A serine at the start of a helix, flanked by an aspartate and exposed hydrophobic side chains, marked the site on the target, the carrier domain of bifunctional isochorismate lyase/aryl carrier protein.

Target sequence: MSASPPFTLDRLVRDVADVLYTEPSDVSLEEDLLDQGLDSIRLMSLVEKWRAEGARISFVDLAERPTLRQWAELLTAAP

Starting antibody Fv: VH: QVQLVQSGAEVKKPGASVKVSCKGSGYTSTPDIIHWVRQAPGQRLEWIGEILPEAGFTKYNQKFKGRVTLTVDISASTAYMELSSLRSEDTAVYYCARIEVGEGLKITRAIWGQGTLVTVSS VL: DVVMTQSPLSLPVTPGEPASISCRSSQSLESPYPFLSLNWYLQKPGQSPQLLIYGISNRFSGVPDRFSGSGSGTDFTLKISRVEAEDVGVYYCMQTLHGPPTFGQGTKVEIK

The predicted pose of the binder on its target:
């Protein structure tokens, strides 16, 4: 069993802000991530980071969800 | 060693659409990115957009607002770029490029098509 | 859009000698993610562009080690330690940190 910290909304917001090269307070949970600066490489970076920390997600899982709210629902769901 | 093969040159009138194809070997579930870039005569290279074939994830340069659509037919191993409402300033050589990314975001493969000249004239 | 300015735009070289191409960005490309910063491409005569360097200094597979990239902030350099005849063509820098990705004007390297 992988020993990793739980994913929290605050953590996801910080990680997304880092790859978008912006402040956490400027990240919208509801606006389309493409409109906030997401692209293929940034998406790949997040998937790689979060899988290394124990997330059981695929590239497609995130790519088909346009908002960080939806990502949070996927990544912070109860076991 | 696989080369991306693009469709041939096109001559179009203003207001028409063009669809350029870009064929390569197998678009798989691996994280591939297909980029589209153009170069008009005497101008800089200009990024048009990108698509991840696996999920159909697309991102476009806002300069082309609503005029460009990127798609992939995985079974035919072919990516497409469609540009509508053509103007004379869209005259350019259009390139596709397939970028494969490995662990640590290392670029493991970078393959370009030969280019497709699109000429827009009345 | 971030403007990328290359210098020189034309670079006649003698085989065996070093060459250097400058690329300057209108905005800082400083980032904790160096893979989201600056790439270099070569377009040889009659060919499509090919990747040389990505993420400022990472040499793409198969690219000879006479090519190297460096820089930070707004100033970046591609160096060729010993130019060979096969190195002729147009060299482009491209930034990838700020959307959309943007290219420099190109630097034409030619023998003479």
């Amino acid at each position: 069993m992988s020993a990793s910290p739980p994913f929290t909304l605050d953590r996801l917001v910080r990680d997304v802000a880092d790859v978008l090269y912006t402040e956490p307070s400027d990240v919208s949970l509801e606006e389309d991530l493409l409109d906030q600066g997401l692209d293929s490489i940034r998406l790949m970076s997040l998937v790689e980071k979060w899988r290394a920390e124990g997330a059981r997600i695929s590239f497609v899982d995130l790519a088909e969800r346009p908002t960080l709210r939806q990502w949070a629902e996927l990544l912070t769901a109860a076991p | 060693q696989v080369q991306l093969v693009q469709s041939g040159a096109e001559v179009k009138k203003p207001g028409a659409s063009v669809k350029v194809s870009c064929k390569g070997s197998g678009y798989t579930s691996t994280p591939d990115i297909i980029h589209w870039v153009r170069q008009a005569p005497g101008q800089r290279l200009e990024w048009i957009g990108e698509i991840l074939p696996e999920a159909g994830f697309t991102k476009y340069n806002q300069k082309f607002k609503g005029r460009v659509t990127l798609t992939v037919d995985i079974s035919a191993s072919t990516a497409y770029m469609e540009l509508s409402s053509l103007r004379s300033e869209d005259t350019a050589v259009y390139y596709c490029a397939r970028i494969e990314v490995g662990e640590g975001l290392k670029i493991t493969r970078a393959i370009w098509g030969q280019g497709t000249l699109v000429t827009v004239s009345s | 859009d971030v403007v990328m300015t290359q210098s020189p735009l034309s670079l006649p070289v003698t085989p065996g000698e070093p060459a250097s191409i400058s690329c300057r960005s209108s905005q800082s490309l400083e980032s904790p993610y160096p893979f989201l910063s600056l790439n270099w491409y070569l377009q040889k005569p009659g060919q499509s562009p090919q990747l040389l360097i990505y993420g400022i200094s990472n040499r793409f597979s198969g690219v000879p080690d006479r090519f190297s990239g460096s820089g930070s902030g707004t100033d970046f350099t591609l160096k060729i330690s010993r130019v060979e005849a096969e190195d002729v063509g147009v060299y482009y820098c491209m930034q990838t940190l700020h959307g959309p990705p943007t290219f420099g004007q190109g630097t034409k390297v030619e023998i003479k």

That serine, S40, faced the heavy chain, while D18, V19 and Y21 faced the light chain. Binder residues carry H: or L: and are numbered sequentially along each chain; target residues have no prefix. All structures and outcomes were computed, not measured. Each step was compared with the baseline, the best design up to that point.

## Step 1: CDR-H3 and CDR-L1

In H:E103→P/H:L105→M/L:E30→D/L:P32→K, the outgoing leucine had packed against M44 and S45, and the L:E30 backbone had bonded to Y21. The variant was predicted to bind more tightly and became the baseline. Methionine additionally reached I41 and E48, and L:K32 formed a salt bridge with D18. Either broader packing or charge pairing may have helped.

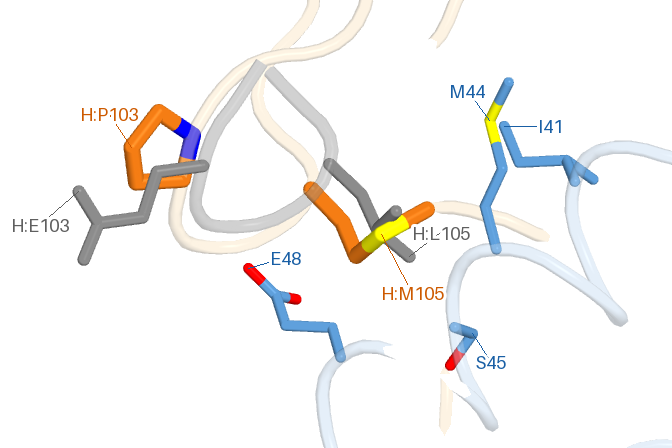
H:L105→M and H:E103→P, old side chains gray and new orange, beside target I41, M44, S45 and E48 in blue. In every panel, a dashed line is a polar contact in that particular model; the discussion ignores those that don't recur across predictions.

## Step 2: CDR-H1 and CDR-L1

H:T28→S/H:T30→D/L:P34→D replaced residues without steady target contacts. The modelled grip improved, and all three were carried forward. The new residues made no steady contacts either, leaving the gain unexplained.

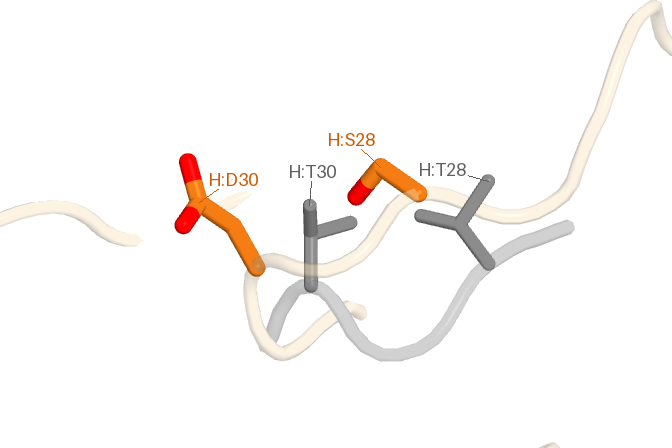
H:T30→D and H:T28→S, with no target residue near enough to draw.

## Step 3: Near S45 and E48

Before H:G104→D/L:F35→Y, the glycine backbone bonded to E48 and the phenylalanine lay against I41 and S45. Predicted binding went down. Tyrosine added a hydrogen bond to S45, but the lost E48 bond may have outweighed it.

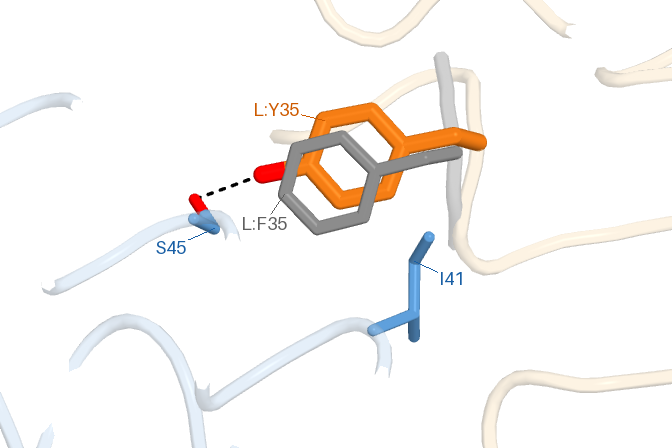
L:F35→Y with target I41 and S45.

## Step 4: CDR-H2 and CDR-L3

H:F57→V/L:L97→I altered a ring spanning L34, L38, D39, S40 and A63, and a leucine contacting Y21 and R42. Computed engagement was far worse than the baseline's. Isoleucine preserved its contacts, whereas valine only grazed L34 and A63, suggesting that it was too short for this patch.

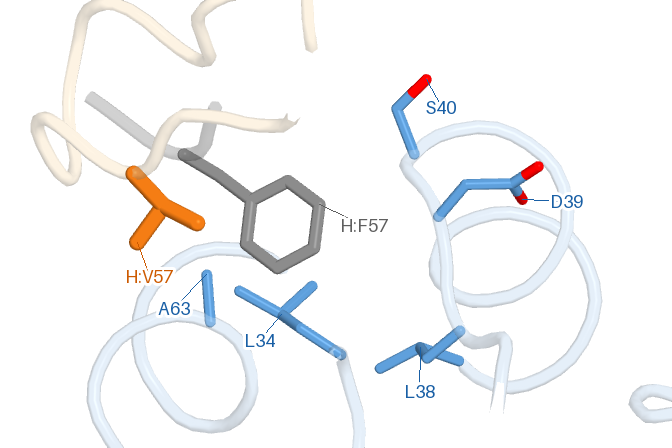
H:F57→V with target L34, L38, D39, S40 and A63.

## Step 5: Across four loops

H:P31→I/H:F57→M/H:G104→D/L:F35→Y repeated the substitutions of step 3, also replacing that broad ring and a proline resting on M44 and F59. The binder was predicted to underperform the baseline. Methionine gained L43 but lost L38 and D39. Isoleucine kept the proline's contacts and the E48 bond survived this time, so no single cause stood out.

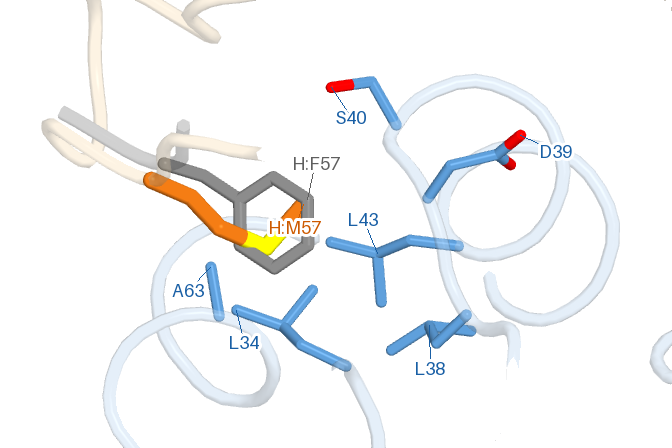
H:F57→M with target L34, S40, L43 and A63.

## Step 6: Light-chain aromatics

H:P31→G/H:G104→N/L:Y33→W/L:F35→K changed the partners of M44 and F59, E48, D18 and V19, and I41 and S45, respectively. This form performed far worse in the prediction. Tryptophan reached further, to S45, L46 and K49, but lost tyrosine's hydrogen bond to D18. The other three positions largely disengaged, probably costing more than the larger ring supplied.

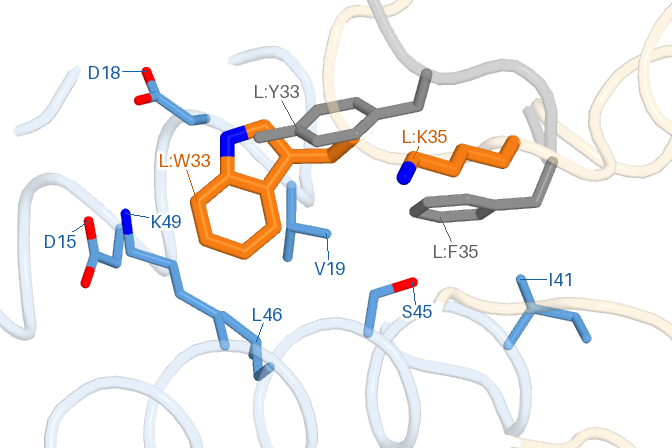
L:Y33→W and L:F35→K with target D18, V19, I41, S45, L46 and K49.

## Step 7: Around S40 and D18

H:P31→L/H:E50→L/L:Y33→F/L:L36→Y replaced the proline on M44 and F59, the hydrogen-bond partners of S40 and D18, and a leucine against R42. The variant was expected to bind far less tightly. It could not be placed reliably, although neither H:L50 nor L:F33 had a side chain capable of hydrogen bonding, a plausible cost.

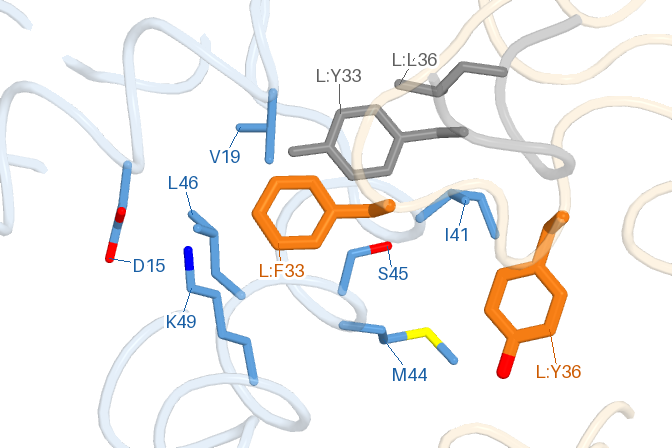
L:Y33→F and L:L36→Y with target V19, I41, M44 and S45.

## Step 8: Along the target helix

Before H:D32→Y/H:M105→P/L:D30→E/L:T96→I, methionine covered I41, M44, S45 and E48, L:D30 bonded to Y21, and the others made marginal contacts. The modelled grip was far worse. Proline retained only E48, and this lost packing probably outweighed a new backbone bond from L:I96 to R42.

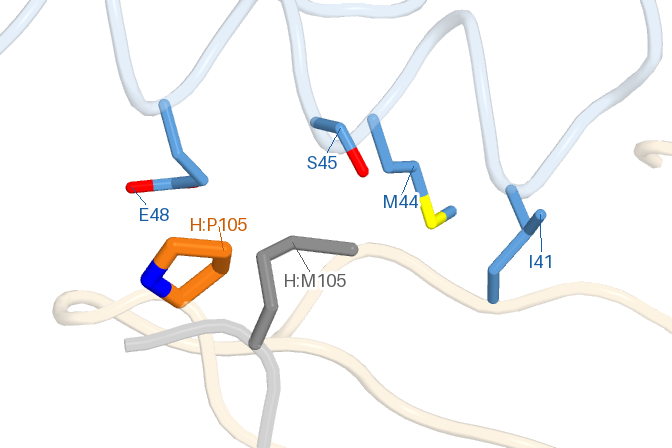
H:M105→P with target I41, M44, S45 and E48.

## Step 9: All three heavy-chain loops

H:I33→V/H:E54→D/H:G104→R changed an isoleucine seated on S40, I41 and M44, a glutamate grazing V60, and the glycine bonded to E48. Predicted binding fell sharply. The E48 bond persisted, but the shorter valine missed I41, which may have loosened the centre of the interface.

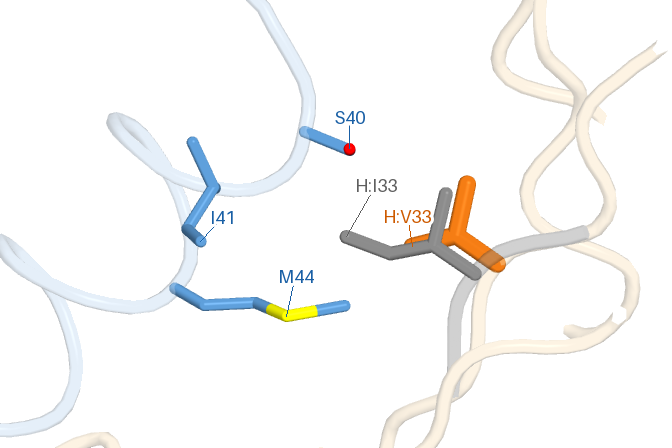
H:I33→V with target S40, I41 and M44.

## Step 10: Two neighbours of S40

H:I33→N/H:F57→H exchanged two hydrophobic residues touching S40 for polar ones. The target was engaged far worse in the computation, and no dependable arrangement emerged. Polar groups may have been poorly suited to the nonpolar surfaces of I41, M44 and L34.

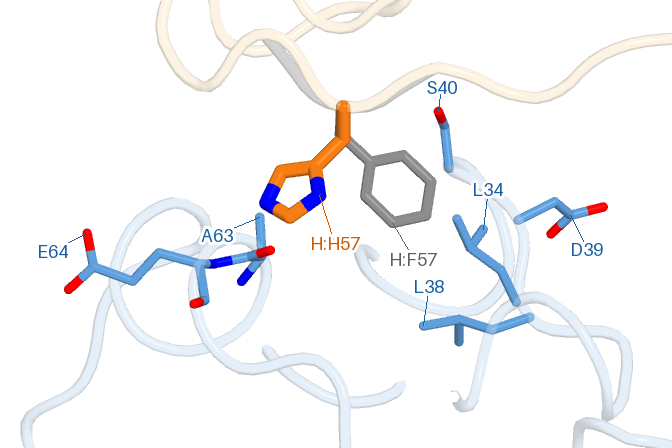
H:F57→H, laid onto the earlier design's pose, with target L34, L38, D39, S40 and A63.

## Step 11: Near V60 and E48

In H:A55→F/H:G104→H, the original alanine had touched V60 and the glycine E48. The binder was predicted to underperform the baseline by a wide margin. Phenylalanine gained F59, but H:P31 lost it, H:I33 lost I41 and H:F57 lost L38, suggesting that added bulk displaced other contacts.

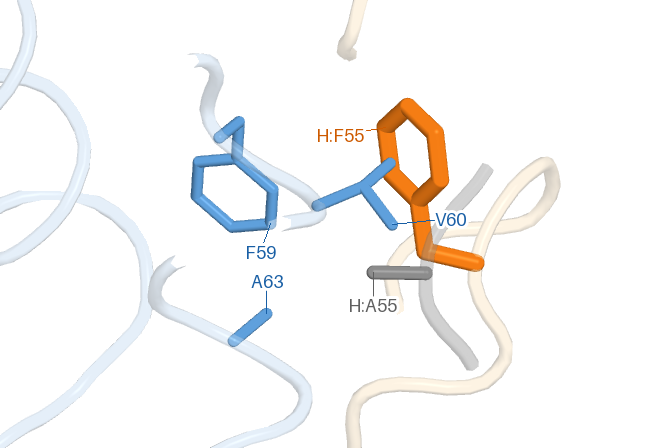
H:A55→F with target F59, V60 and A63.

## Step 12: Around the L38 loop

H:F57→W/H:K59→F/H:M105→S/L:D30→M replaced the ring over L38, a lysine bonded to the L38 backbone, the helix-covering methionine and a partner of Y21. This form's computed performance was far worse. Its placement was uncertain, so crowding, a missing lysine bond and reduced helix packing remained conjectures.

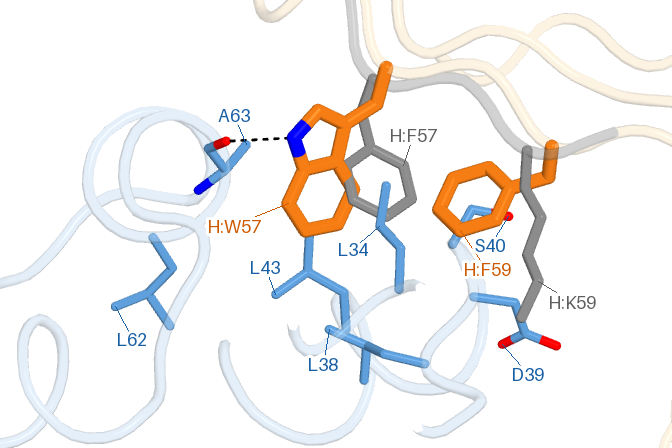
H:F57→W and H:K59→F with target L34, L38, D39 and A63.

## Step 13: Near L34, E48 and Y21

Before H:F57→L/H:G104→E/L:H98→V, the histidine lay against Y21, the glycine bonded to E48, and the phenylalanine covered the L34 patch. The variant was expected to bind about as well as the baseline, which was retained. Leucine kept L34 and A63, glutamate kept the backbone bond, and valine left Y21. An aromatic ring at H:57 thus appeared dispensable in this combination.

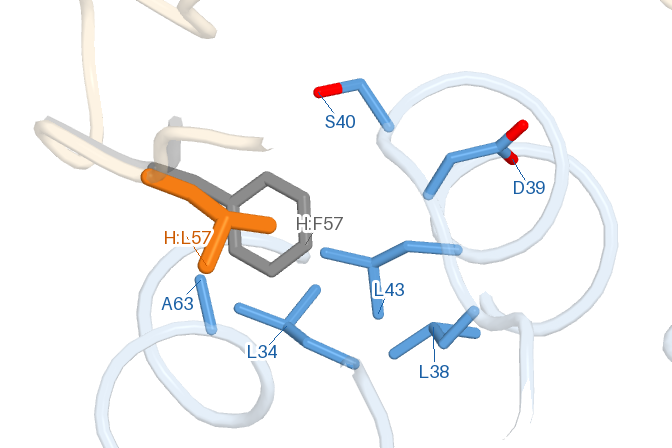
H:F57→L with target L34, L38, D39, S40, L43 and A63.

## Step 14: CDR-H1 and CDR-H3

H:D32→Y/H:E100→D changed an aspartate that brushed M44 and a glutamate without steady contact. The predicted grip improved, making this the baseline. Contacts at both positions were unchanged and offered no explanation. The same tyrosine had appeared in step 8, showing why a group's outcome could not be assigned to each member.

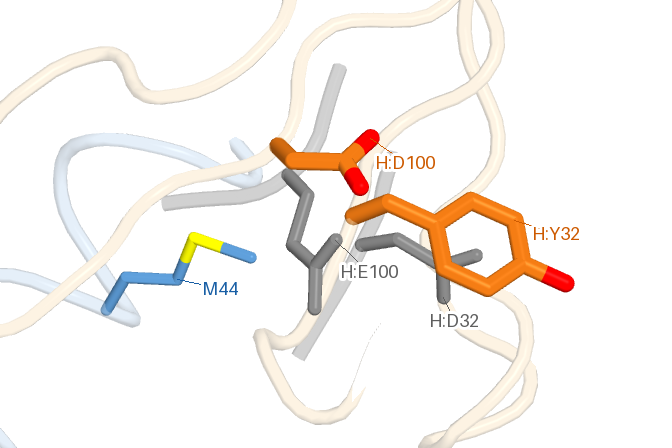
H:D32→Y and H:E100→D with target M44.

## Step 15: Heavy-chain hydrophobic residues

H:I33→L/H:L52→I/H:F57→I/H:G102→A altered two residues against M44, the ring on L34 and A63, and a glycine grazing E48. Computed binding dropped steeply, with no trustworthy placement. Since all four stayed nonpolar, shape and branching probably mattered as well as hydrophobicity.

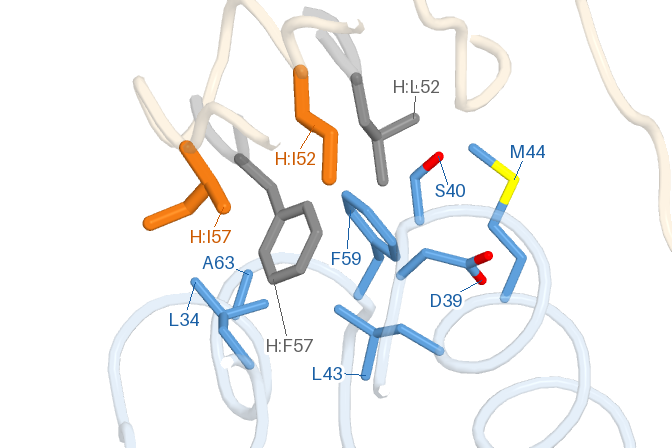
H:F57→I and H:L52→I with target L34, S40, M44, F59 and A63.

## Step 16: Near E48 and D18

Before H:I51→L/H:G102→R/H:G104→H/L:Y33→L, the first two residues skimmed S40 and E48, H:G104 bonded to E48, and tyrosine held D18 and V19. Modelled engagement was worse. L:L33 kept V19 but lost D18, and H:L52 lost F59; either loss could have contributed.

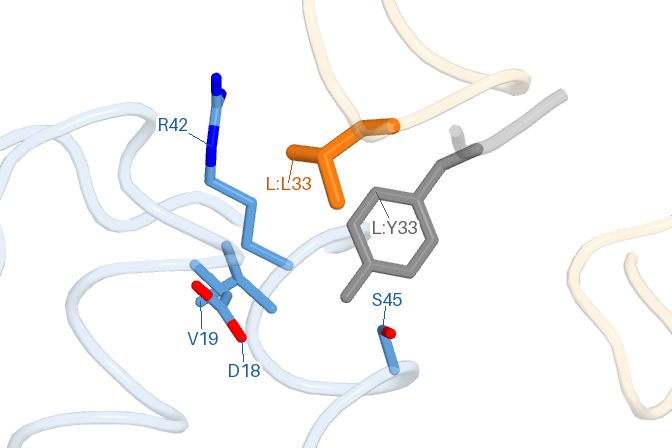
L:Y33→L with target D18, V19, R42 and S45.

## Step 17: Near D18 and R42

H:I51→W/L:K32→N/L:L36→Y replaced an isoleucine skimming S40, the lysine paired with D18, and the leucine against R42. The binder was predicted to underperform the baseline. L:Y36 contacted I41 instead, while D18 lost both its salt bridge and its hydrogen bond from L:Y33, a likely part of the cost.

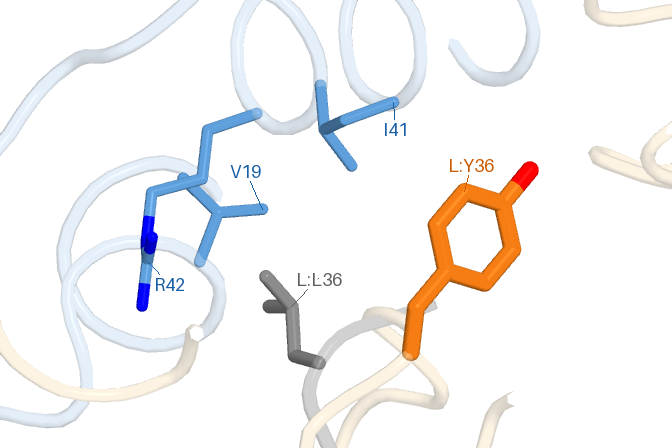
L:L36→Y with target V19, I41 and R42.

## Step 18: Around D39 and S40

In H:E50→Q/H:F57→L/H:P103→G/L:L36→H, the outgoing glutamate had bonded to both the side chain and backbone of S40, close to the like-charged D39. The others had covered the L34 patch, grazed E48 and touched R42. This form performed far worse in the prediction. Glutamine removed the repulsion but lost the backbone bond, H:L57 held only L34, and L:H36 left R42. These losses probably exceeded any electrostatic relief.

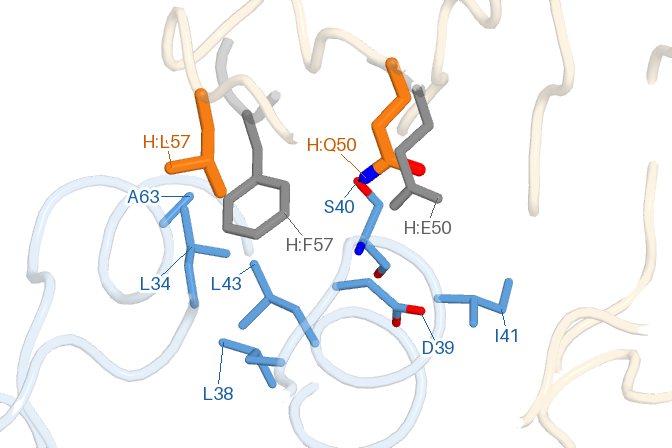
H:F57→L and H:E50→Q with target L34, D39, S40 and A63.

## The resulting design and its lessons

The best design arose at step 14 and included the substitutions of steps 1 and 2. It was predicted to bind far better than the start, with a confidently modelled interface.

Final sequence: VH: QVQLVQSGAEVKKPGASVKVSCKGSGYSSDPYIIHWVRQAPGQRLEWIGEILPEAGFTKYNQKFKGRVTLTVDISASTAYMELSSLRSEDTAVYYCARIDVGPGMKITRAIWGQGTLVTVSS VL: DVVMTQSPLSLPVTPGEPASISCRSSQSLDSKYDFLSLNWYLQKPGQSPQLLIYGISNRFSGVPDRFSGSGSGTDFTLKISRVEAEDVGVYYCMQTLHGPPTFGQGTKVEIK

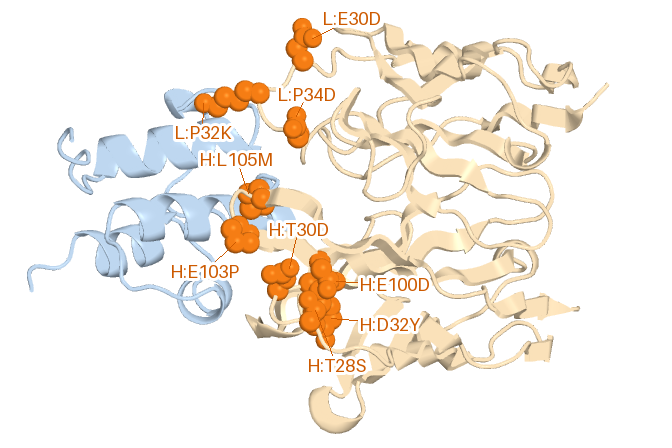
The final complex, target pale blue and binder pale orange, with side chains that differ from the start as orange spheres.

The predictions favored a closely fitted hydrophobic centre: H:I33 on S40, I41 and M44, H:P31 and H:L52 on M44 and F59, and a long, flexible H:M105 along the helix. H:57 was best served by a side chain reaching L34 and A63, with phenylalanine retained and leucine tolerated in one combination. Around this centre they favored polar partners: H:E50 for S40, H:K59 for the L38 backbone, the H:G104 backbone for E48, and L:K32 with L:Y33 for D18. Nonpolar L:F35 and L:L36 covered I41, S45 and R42.

The predictions disfavored combinations that shortened, rebranched or polarized the central side chains, added bulk at H:55, or removed bonds to S40 and D18. Because substitutions always came in groups, each preference remained an inference, and two of the gains came from positions with little or no target contact.